Interviewer: What makes this protein surface hard to bind? The target is the uncharacterized oxidoreductase Rv0484c from Mycobacterium tuberculosis, and the binder is a nanobody.

Designer: The site mixes demands. Positive and negative side chains sit close together, so a charge that suits one neighbour can repel the next. Between them lie greasy patches that want nonpolar partners, and loops whose exposed backbone wants hydrogen bonds. A binder has to match all three at once.

Interviewer: Here are the two chains, numbered sequentially. First, the target: MTTIGTRKRVAVVTGASSGIGEATARTLAAQGFHVVAVARRADRITALANQIGGTAIVADVTDDAAVEALARALSRVDVLVNNAGGAKGLQFVADADLEHWRWMWDTNVLGTLRVTRALLPKLIDSGDGLIVTVTSIAAIEVYDGGAGYTAAKHAQGALHRTLRGELLGKPVRLTEIAPGAVETEFSLVRFDGDQQRADAVYAGMTPLVAADVAEVIGFVATRPSHVNLDQIVIRPRDQASASRRATHPVR
And the starting nanobody: QVQLVESGGGSVQAGGSLRLSCVASGDISRFVVVGWFRQAPGKEREGVAALNRIRGLKYYADSVKGRFTVSLDNAKNTVYLQMNSLKPEDTALYYCAADETWSSDYPFDDDDIYWGQGTQVTVSA

A model of the two together, with the target as the first chain:
Amino acid sequence: MTTIGTRKRVAVVTGASSGIGEATARTLAAQGFHVVAVARRADRITALANQIGGTAIVADVTDDAAVEALARALSRVDVLVNNAGGAKGLQFVADADLEHWRWMWDTNVLGTLRVTRALLPKLIDSGDGLIVTVTSIAAIEVYDGGAGYTAAKHAQGALHRTLRGELLGKPVRLTEIAPGAVETEFSLVRFDGDQQRADAVYAGMTPLVAADVAEVIGFVATRPSHVNLDQIVIRPRDQASASRRATHPVR
Amino acid sequence: QVQLVESGGGSVQAGGSLRLSCVASGDISRFVVVGWFRQAPGKEREGVAALNRIRGLKYYADSVKGRFTVSLDNAKNTVYLQMNSLKPEDTALYYCAADETWSSDYPFDDDDIYWGQGTQVTVSA
Repeated sequence: MTTIGTRKRVAVVTGASSGIGEATARTLAAQGFHVVAVARRADRITALANQIGGTAIVADVTDDAAVEALARALSRVDVLVNNAGGAKGLQFVADADLEHWRWMWDTNVLGTLRVTRALLPKLIDSGDGLIVTVTSIAAIEVYDGGAGYTAAKHAQGALHRTLRGELLGKPVRLTEIAPGAVETEFSLVRFDGDQQRADAVYAGMTPLVAADVAEVIGFVATRPSHVNLDQIVIRPRDQASASRRATHPVR
Repeated sequence: QVQLVESGGGSVQAGGSLRLSCVASGDISRFVVVGWFRQAPGKEREGVAALNRIRGLKYYADSVKGRFTVSLDNAKNTVYLQMNSLKPEDTALYYCAADETWSSDYPFDDDDIYWGQGTQVTVSA
């Protein structure tokens, strides 16, 4: 396999096959990055890479060998966007499924750790590295049925903040993006391929779209090397927390 | 172990309405994504509507947007599909689907998808 030898700065985006990850890949490509789209699904990230002139690499962040192979395939990394993650189950604590909790920990926390530690030497060697970790307001709040997911997202945030301190004096910036309600595109397989977004009425609230978050990540990625944006919480205007929102007709 | 049982299908004239129900035999709190698929004779199964329970966000196929509504009653372990302004093209076997997992990569793409047996909807001109 040919190592990516572009003169462009290289941005690695995990969870790139849909939603925030896909929108981020498109935004960074439009800003001049060579984007390496990373996800479990070959077909979607291959299509994305072809559209944006990037590279598709199939990897599951829970797979040590796949993450090591990802790192070996790259000659440089300037930006890492840790976006891969997920939730499993909504049971109350009293009815918790430990395999669901293990899955969320392995995917969100250890997955972030695996990719970050594998790519960190190249981020440092770039001389102007950036790590963006996409968490969630679940990293700073809790809600009924969300114990496993919020625990994992809080831990992901702690990992990110710990690394921020460890890299003091190194040429790598770190930004946590914590989104609220985001309308993600569910590709319900073969819905005509058209990216028509539902005008979702989320309990009478207008949610964010993936592009809203991607634009913020794009802004972060283009700050001067001495400017660190540590944490950005982005919510719909009508959502004050995970459980507090106003409902009204969409404007 | 978990079973999904659809009901509420039937025959209706174009412009009519039906409400499909899908009852889960276990605790529906296992599932973070619930939804509906359909399969017309000789065609591949296609997605119709989905609900992401973490965010409460609903998604619809373009062909049904504005006409169909997905919803959930947690107390009854029941997922609904309200189908209004039905067209002959909506004729299909409708399946309930549930997924324990939502991920940033791709929903409904892992091995943990649960399927119902289906309920027939027939829309006559």

Designer: One caution: every structure and every outcome we discuss is computed from predicted models of the interface, not measured at the bench.

Interviewer: The starting design is the first incumbent. Take R30F+D105F, with one mutation in CDR1 and one in CDR3. Does this variant show enhanced affinity over the incumbent?

Designer: No, predicted affinity is greatly diminished. In the incumbent, binder R30 forms a salt bridge with target D97, and the backbone of D105 hydrogen-bonds to target S17 and S18. With two phenylalanines, the model no longer settles on a trustworthy arrangement. A likely factor is that phenylalanine has no charge to offer D97, but the pair can't be separated.

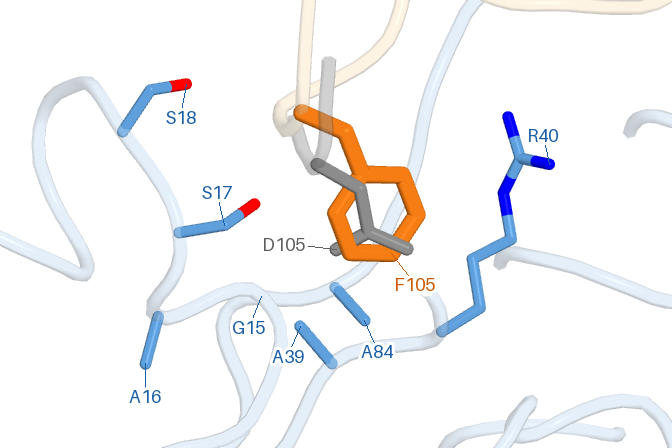
D105F near target S17, S18 and R40, with the old side chain in gray, the new one in orange and the target in blue. Here and below, any dashes link polar atoms that lie close in one sampled model; the discussion ignores those that don't recur across predictions.

Interviewer: The incumbent stays, then. Is R53T+W102F, in CDR2 and CDR3, a gain-of-affinity variant?

Designer: No, it is predicted to reduce affinity severely. R53 normally lies against target L90, and W102 pairs backbone to backbone with target A87. Again the model finds no dependable pose, so there are no new contacts to read. Threonine is shorter than arginine and may cover L90 less well, though either mutation could be responsible.

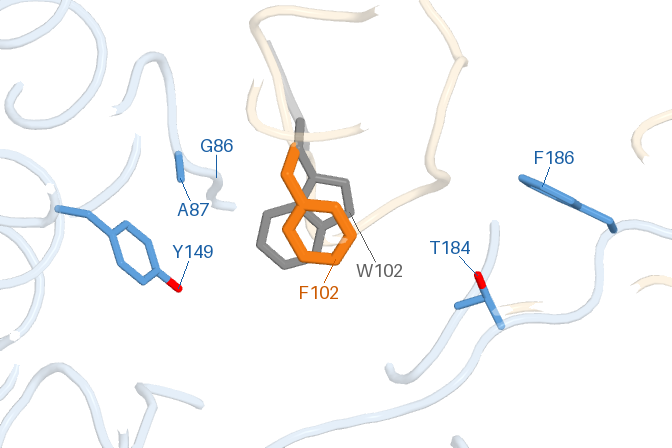
W102F beside target A87, T184 and F186.

Interviewer: Same incumbent. Predict the outcome of D105N+Y106Q, two neighbours in CDR3, on complex formation.

Designer: It is predicted to leave complex formation about unaffected. N105 loses the backbone hydrogen bonds to S17 and S18. Y106 gives up its hydrogen bond to target S187 and its packing on R44 and S187, while Q106 rests on S18 instead. Perhaps those lost contacts carry little weight here.

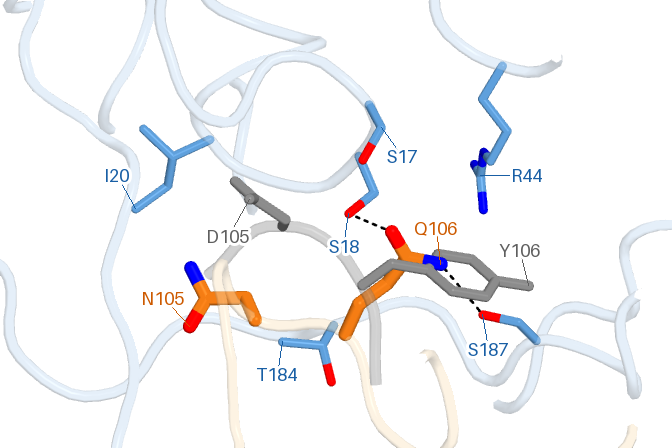
Y106Q and D105N near target S17, S18, R44 and S187, with the old binder laid onto the new pose.

Interviewer: Nothing is carried forward. How do you rate Y59K, in CDR2, as a modification to binding?

Designer: Neutral, most likely, by the prediction. Y59 hydrogen-bonds to target T184 and packs on T184 and F186. K59 still touches both, and adds a salt bridge with target E183. Elsewhere, the salt bridge between binder D112 and target K88 disappears. The charge gained at one end may be offset by the charge pair lost at the other.

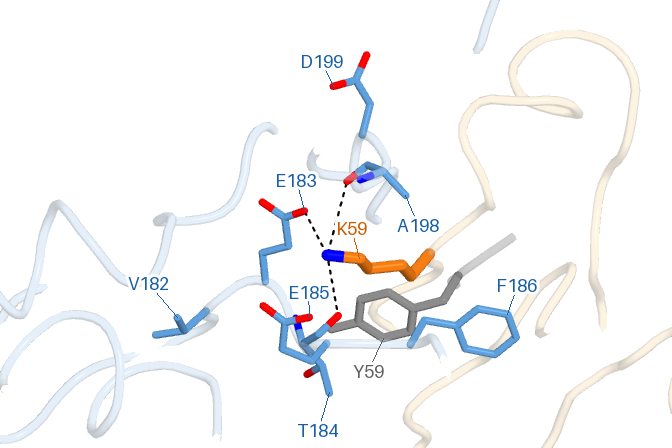
Y59K among target E183, T184 and F186.

Interviewer: So Y59 stays. Briefly: R55N, also in CDR2, and binding?

Designer: It improves it, by prediction, and N55 joins the incumbent. R55 offers only a backbone hydrogen bond to target Y202. N55 packs on target A181, and its backbone bonds to target R245. Removing a positive charge near R245 probably helps. This is a single mutation, so the gain belongs to it, even though the D112 salt bridge with K88 is lost.

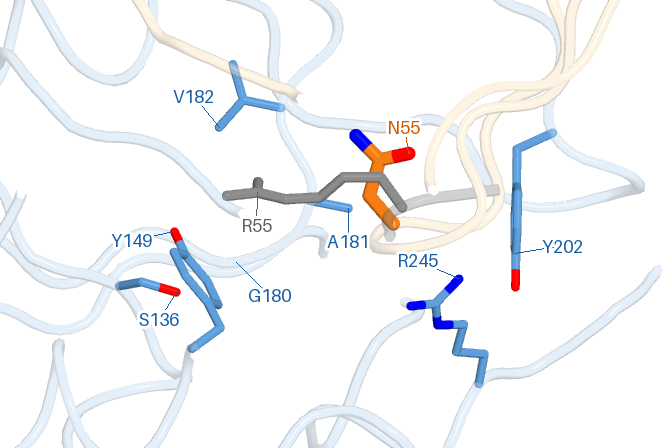
R55N near target A181, Y202 and R245.

Interviewer: On that new incumbent, is predicted binding worse or better with V32H+W102M, in CDR1 and CDR3?

Designer: Much worse. Yet the contacts look healthy: H32 still covers G89 and L90 and adds a hydrogen bond to the backbone of G89, while M102 keeps its backbone pairing with A87 and touches T184. The contacts don't explain this result, and I can't say which mutation does the damage.

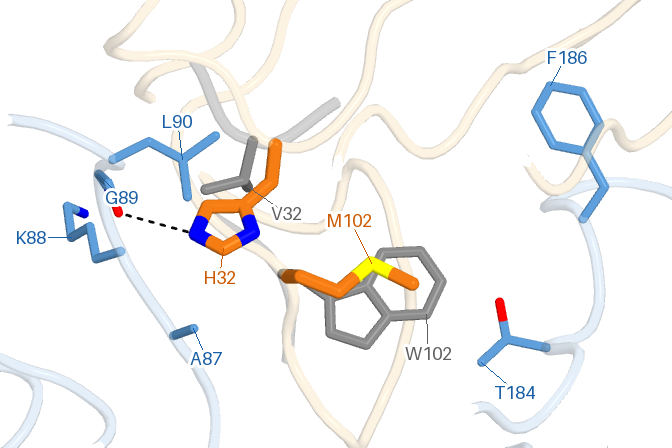
V32H and W102M around target K88, G89, L90 and T184.

Interviewer: Does the R30G+Y59W variant, in CDR1 and CDR2, show enhanced affinity over the incumbent?

Designer: No, predicted affinity is greatly diminished. R30 holds its salt bridge with target D97, and G30 has no side chain to replace it, which is a plausible cause. Meanwhile W59 leaves F186 and packs on target E185 instead. Both changes arrive together, so the blame stays shared.

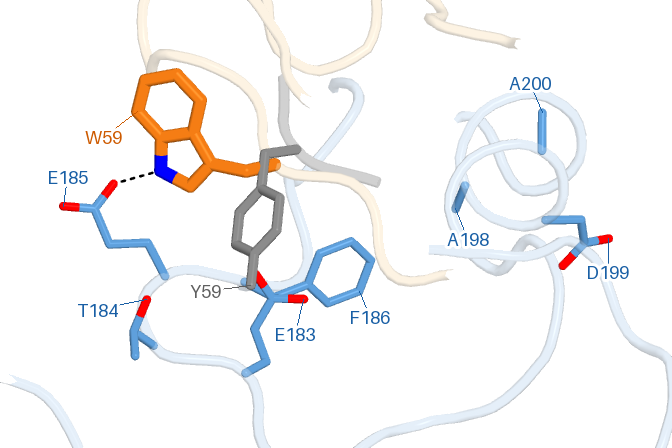
Y59W near target T184, E185 and F186.

Interviewer: The incumbent holds. Is R53Y+S103K, in CDR2 and CDR3, a gain-of-affinity variant?

Designer: No, it is predicted to reduce affinity. Y53 still packs on L90, as R53 does. S103 makes only slight contact with the target, whereas K103 lies along target R40 and W103. Two positive charges now sit close together at R40, and that repulsion probably hurts, though R53Y may contribute.

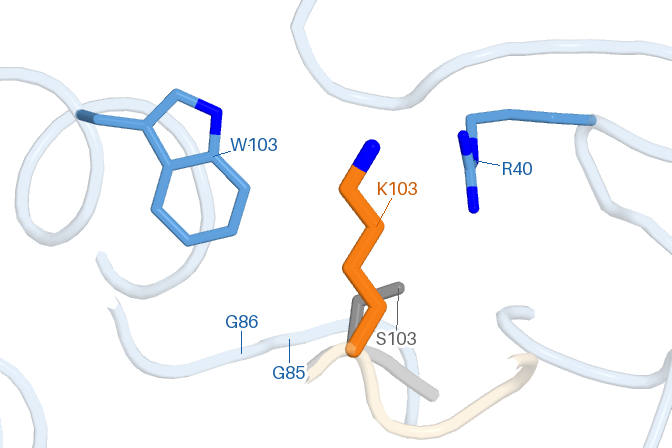
S103K beside target R40 and W103.

Interviewer: Now a triple: S29R+K58T+W102L, one mutation in each CDR. Predict the outcome on complex formation.

Designer: Complex formation is predicted to be favoured, and all three mutations are carried forward. R29 and L102 keep the backbone pairings of their predecessors, with L90 and A87. The clearest change is at 58: K58 only grazes A200 and V201, while T58 hydrogen-bonds to V201 through both backbone and side chain. That may help, but the trio can't be untangled.

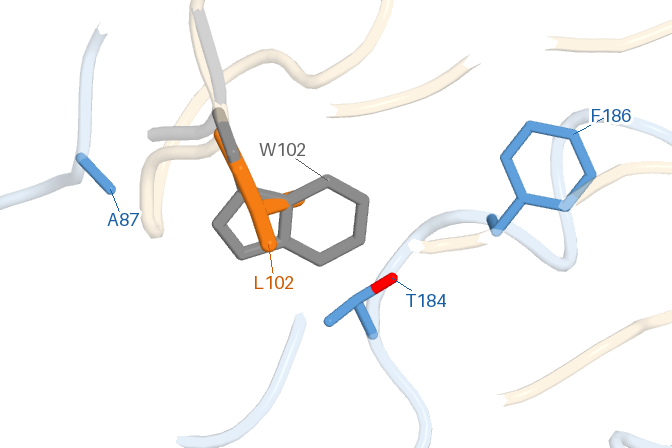
W102L near target A87, T184 and F186.

Interviewer: How do you rate E100H+D105S, both in CDR3, as a modification to this incumbent?

Designer: Harmful, most likely, on the model's evidence. E100 has a salt bridge with target K88. The new histidine keeps the backbone pairing with G89 and hydrogen-bonds to the target's own H100, but the salt bridge is gone. S105 barely reaches S17 and S18, where D105 makes backbone hydrogen bonds. Losing the negative charge opposite K88 is a reasonable suspect, not a proven one.

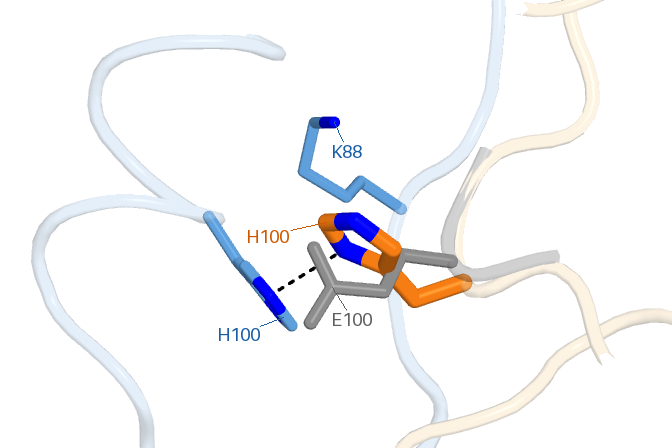
E100H facing target K88 and H100.

Interviewer: Briefly: V33I+N52D, in CDR1 and CDR2, and binding?

Designer: Predicted to improve it, so both mutations enter the incumbent. V33 has no steady contact with the target, while I33 packs on target F186. Position 52 barely touches T184 before or after. The larger nonpolar side chain probably suits F186, but N52D comes along with it and can't be ruled out as a contributor.

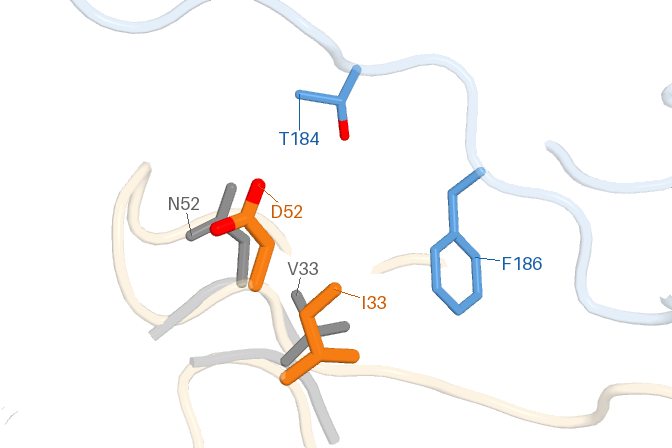
V33I and N52D near target F186 and T184.

Interviewer: Back to CDR3. Is predicted binding worse or better with L102Q alone?

Designer: Neither; it is about unchanged, and L102 stays. Both residues keep the backbone pairing with A87. L102 packs on T184, while Q102 hydrogen-bonds to it. Threonine has both a methyl and a hydroxyl group, so it can plausibly accept either kind of neighbour.

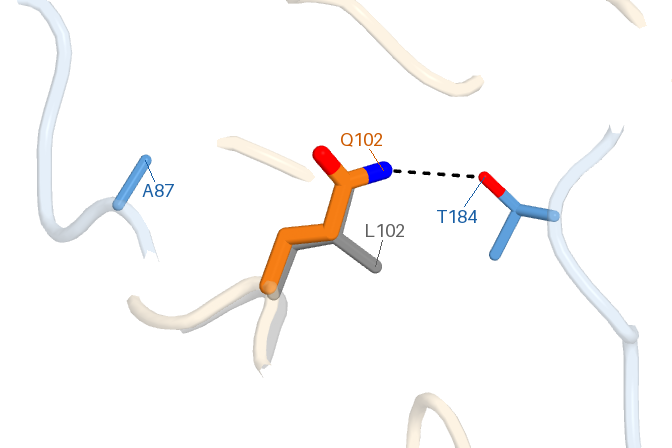
L102Q beside target A87 and T184.

Interviewer: Does F31L+T101S, in CDR1 and CDR3, show enhanced affinity over the incumbent?

Designer: No, predicted affinity is diminished. Position 31 only grazes L90 either way. T101 hydrogen-bonds to target K88 and packs on W103, but S101 merely packs on K88. I33 also loses its contact with F186. Serine lacks threonine's methyl group, which may explain the missing W103 contact, though F31L isn't cleared.

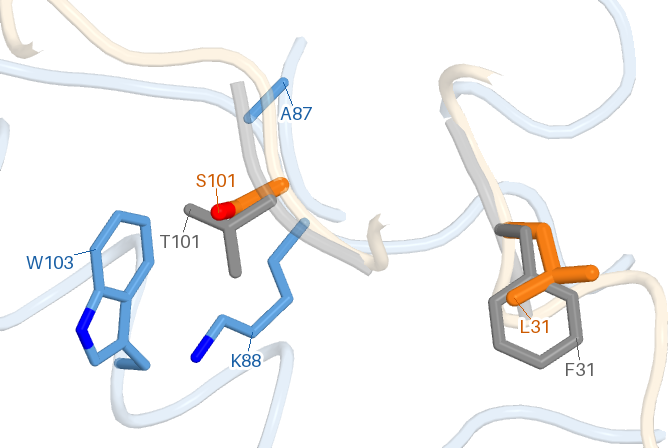
T101S and F31L near target K88 and W103.

Interviewer: Is T58P+Y106G, in CDR2 and CDR3, a gain-of-affinity variant?

Designer: Yes, predicted affinity improves, and both mutations are carried forward. P58 gives up the hydrogen bonds to V201, pairs its backbone with target D199 and packs on Y202 and A203. Y106 barely touches S18 and R44, while the backbone of G106 hydrogen-bonds to S18. Proline's nonpolar ring probably suits Y202 and A203, but the credit is shared.

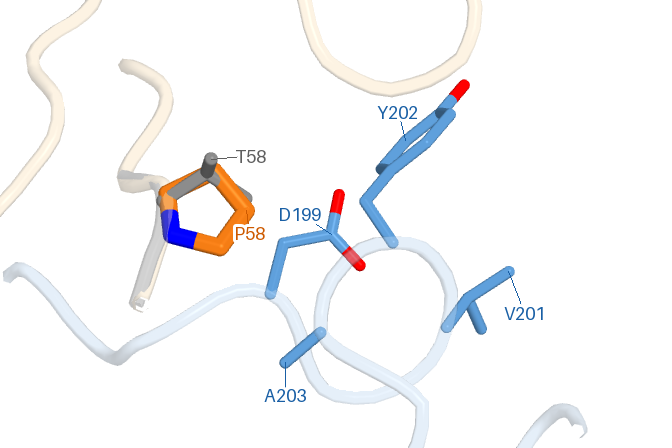
T58P near target D199, Y202 and A203.

Interviewer: With P58 and G106 in place, predict the outcome of L57D+S104H, in CDR2 and CDR3, on complex formation.

Designer: It is predicted to be disfavoured. L57 packs on target P207, and D57 only brushes G204 and M205. H104 keeps its backbone pairing with G85 and spreads over N83 and A84, but loses contact with G15. A charged aspartate is a poor match for nonpolar P207, which may account for some of the loss. The histidine may matter too.

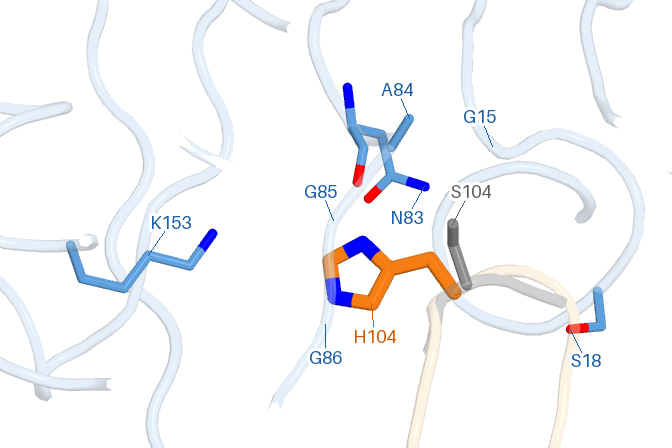
S104H among target G15, N83, A84 and G85.

Interviewer: The incumbent is unchanged. How do you rate S104L on its own?

Designer: Harmful, most likely, according to the prediction. S104 hydrogen-bonds to G85 through both backbone and side chain, and its backbone also reaches S17 and S18. L104 still packs on G15, A84 and G85, but keeps only the bond to S18. Leucine's side chain can't hydrogen-bond, and its bulk may disturb the backbone fit. Here the loss belongs to a single mutation.

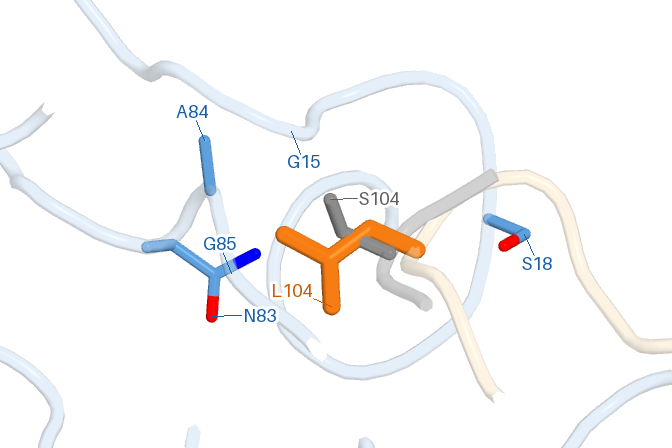
S104L near target G15, S18, A84 and G85.

Interviewer: Which design stands as the overall best?

Designer: The incumbent carrying S29R+V33I+N52D+R55N+K58P+W102L+Y106G, predicted to be far better than the starting design. Its full sequence: QVQLVESGGGSVQAGGSLRLSCVASGDIRRFVIVGWFRQAPGKEREGVAALDRINGLPYYADSVKGRFTVSLDNAKNTVYLQMNSLKPEDTALYYCAADETLSSDGPFDDDDIYWGQGTQVTVSA

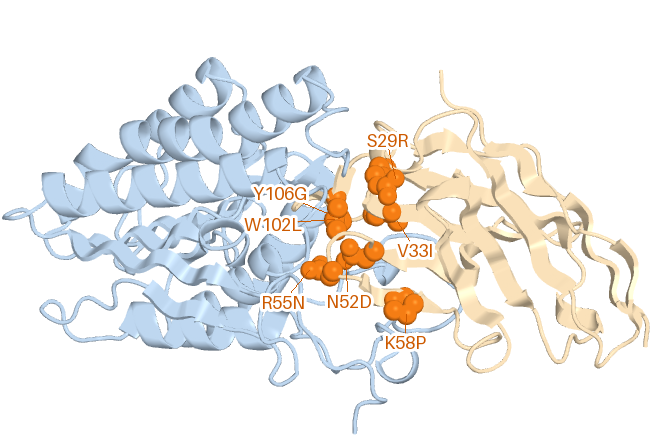
The whole final complex, target in pale blue and binder in pale orange, with the side chains that differ from the start as orange spheres.

Interviewer: So what does this target want from a binder?

Designer: The predictions favor matching each patch on its own terms. In CDR1, keep a positive side chain at 30 for target D97; both variants that remove it fall far behind, though each carries a second mutation. A nonpolar residue at 33 appears to suit F186, which also gathers A50, Y59, P107 and F108 in the final model.

In CDR2, the best-supported choice is N55, since that gain stands alone. Proline at 58 and a nonpolar residue at 57 look favorable, but both were only tested in company. Keep R53 too, with the same reservation. Y59 can become lysine at no predicted cost; tryptophan appears only in a failing pair.

In CDR3, the predictions favor E100 opposite K88, T101 between K88 and W103, and small, polar S104 against the G85 loop. Only the S104 lesson includes a mutation tested alone. Position 102 accepts leucine or glutamine about equally, and glycine at 106 is compatible with the best design.

As for what to avoid: added positive charge near R40, bulky nonpolar side chains at 104, and negative charge at 57 are all disfavored, the first and last less certainly. And don't judge by contacts alone: V32H+W102M keeps nearly all of its own and is still predicted to bind far worse.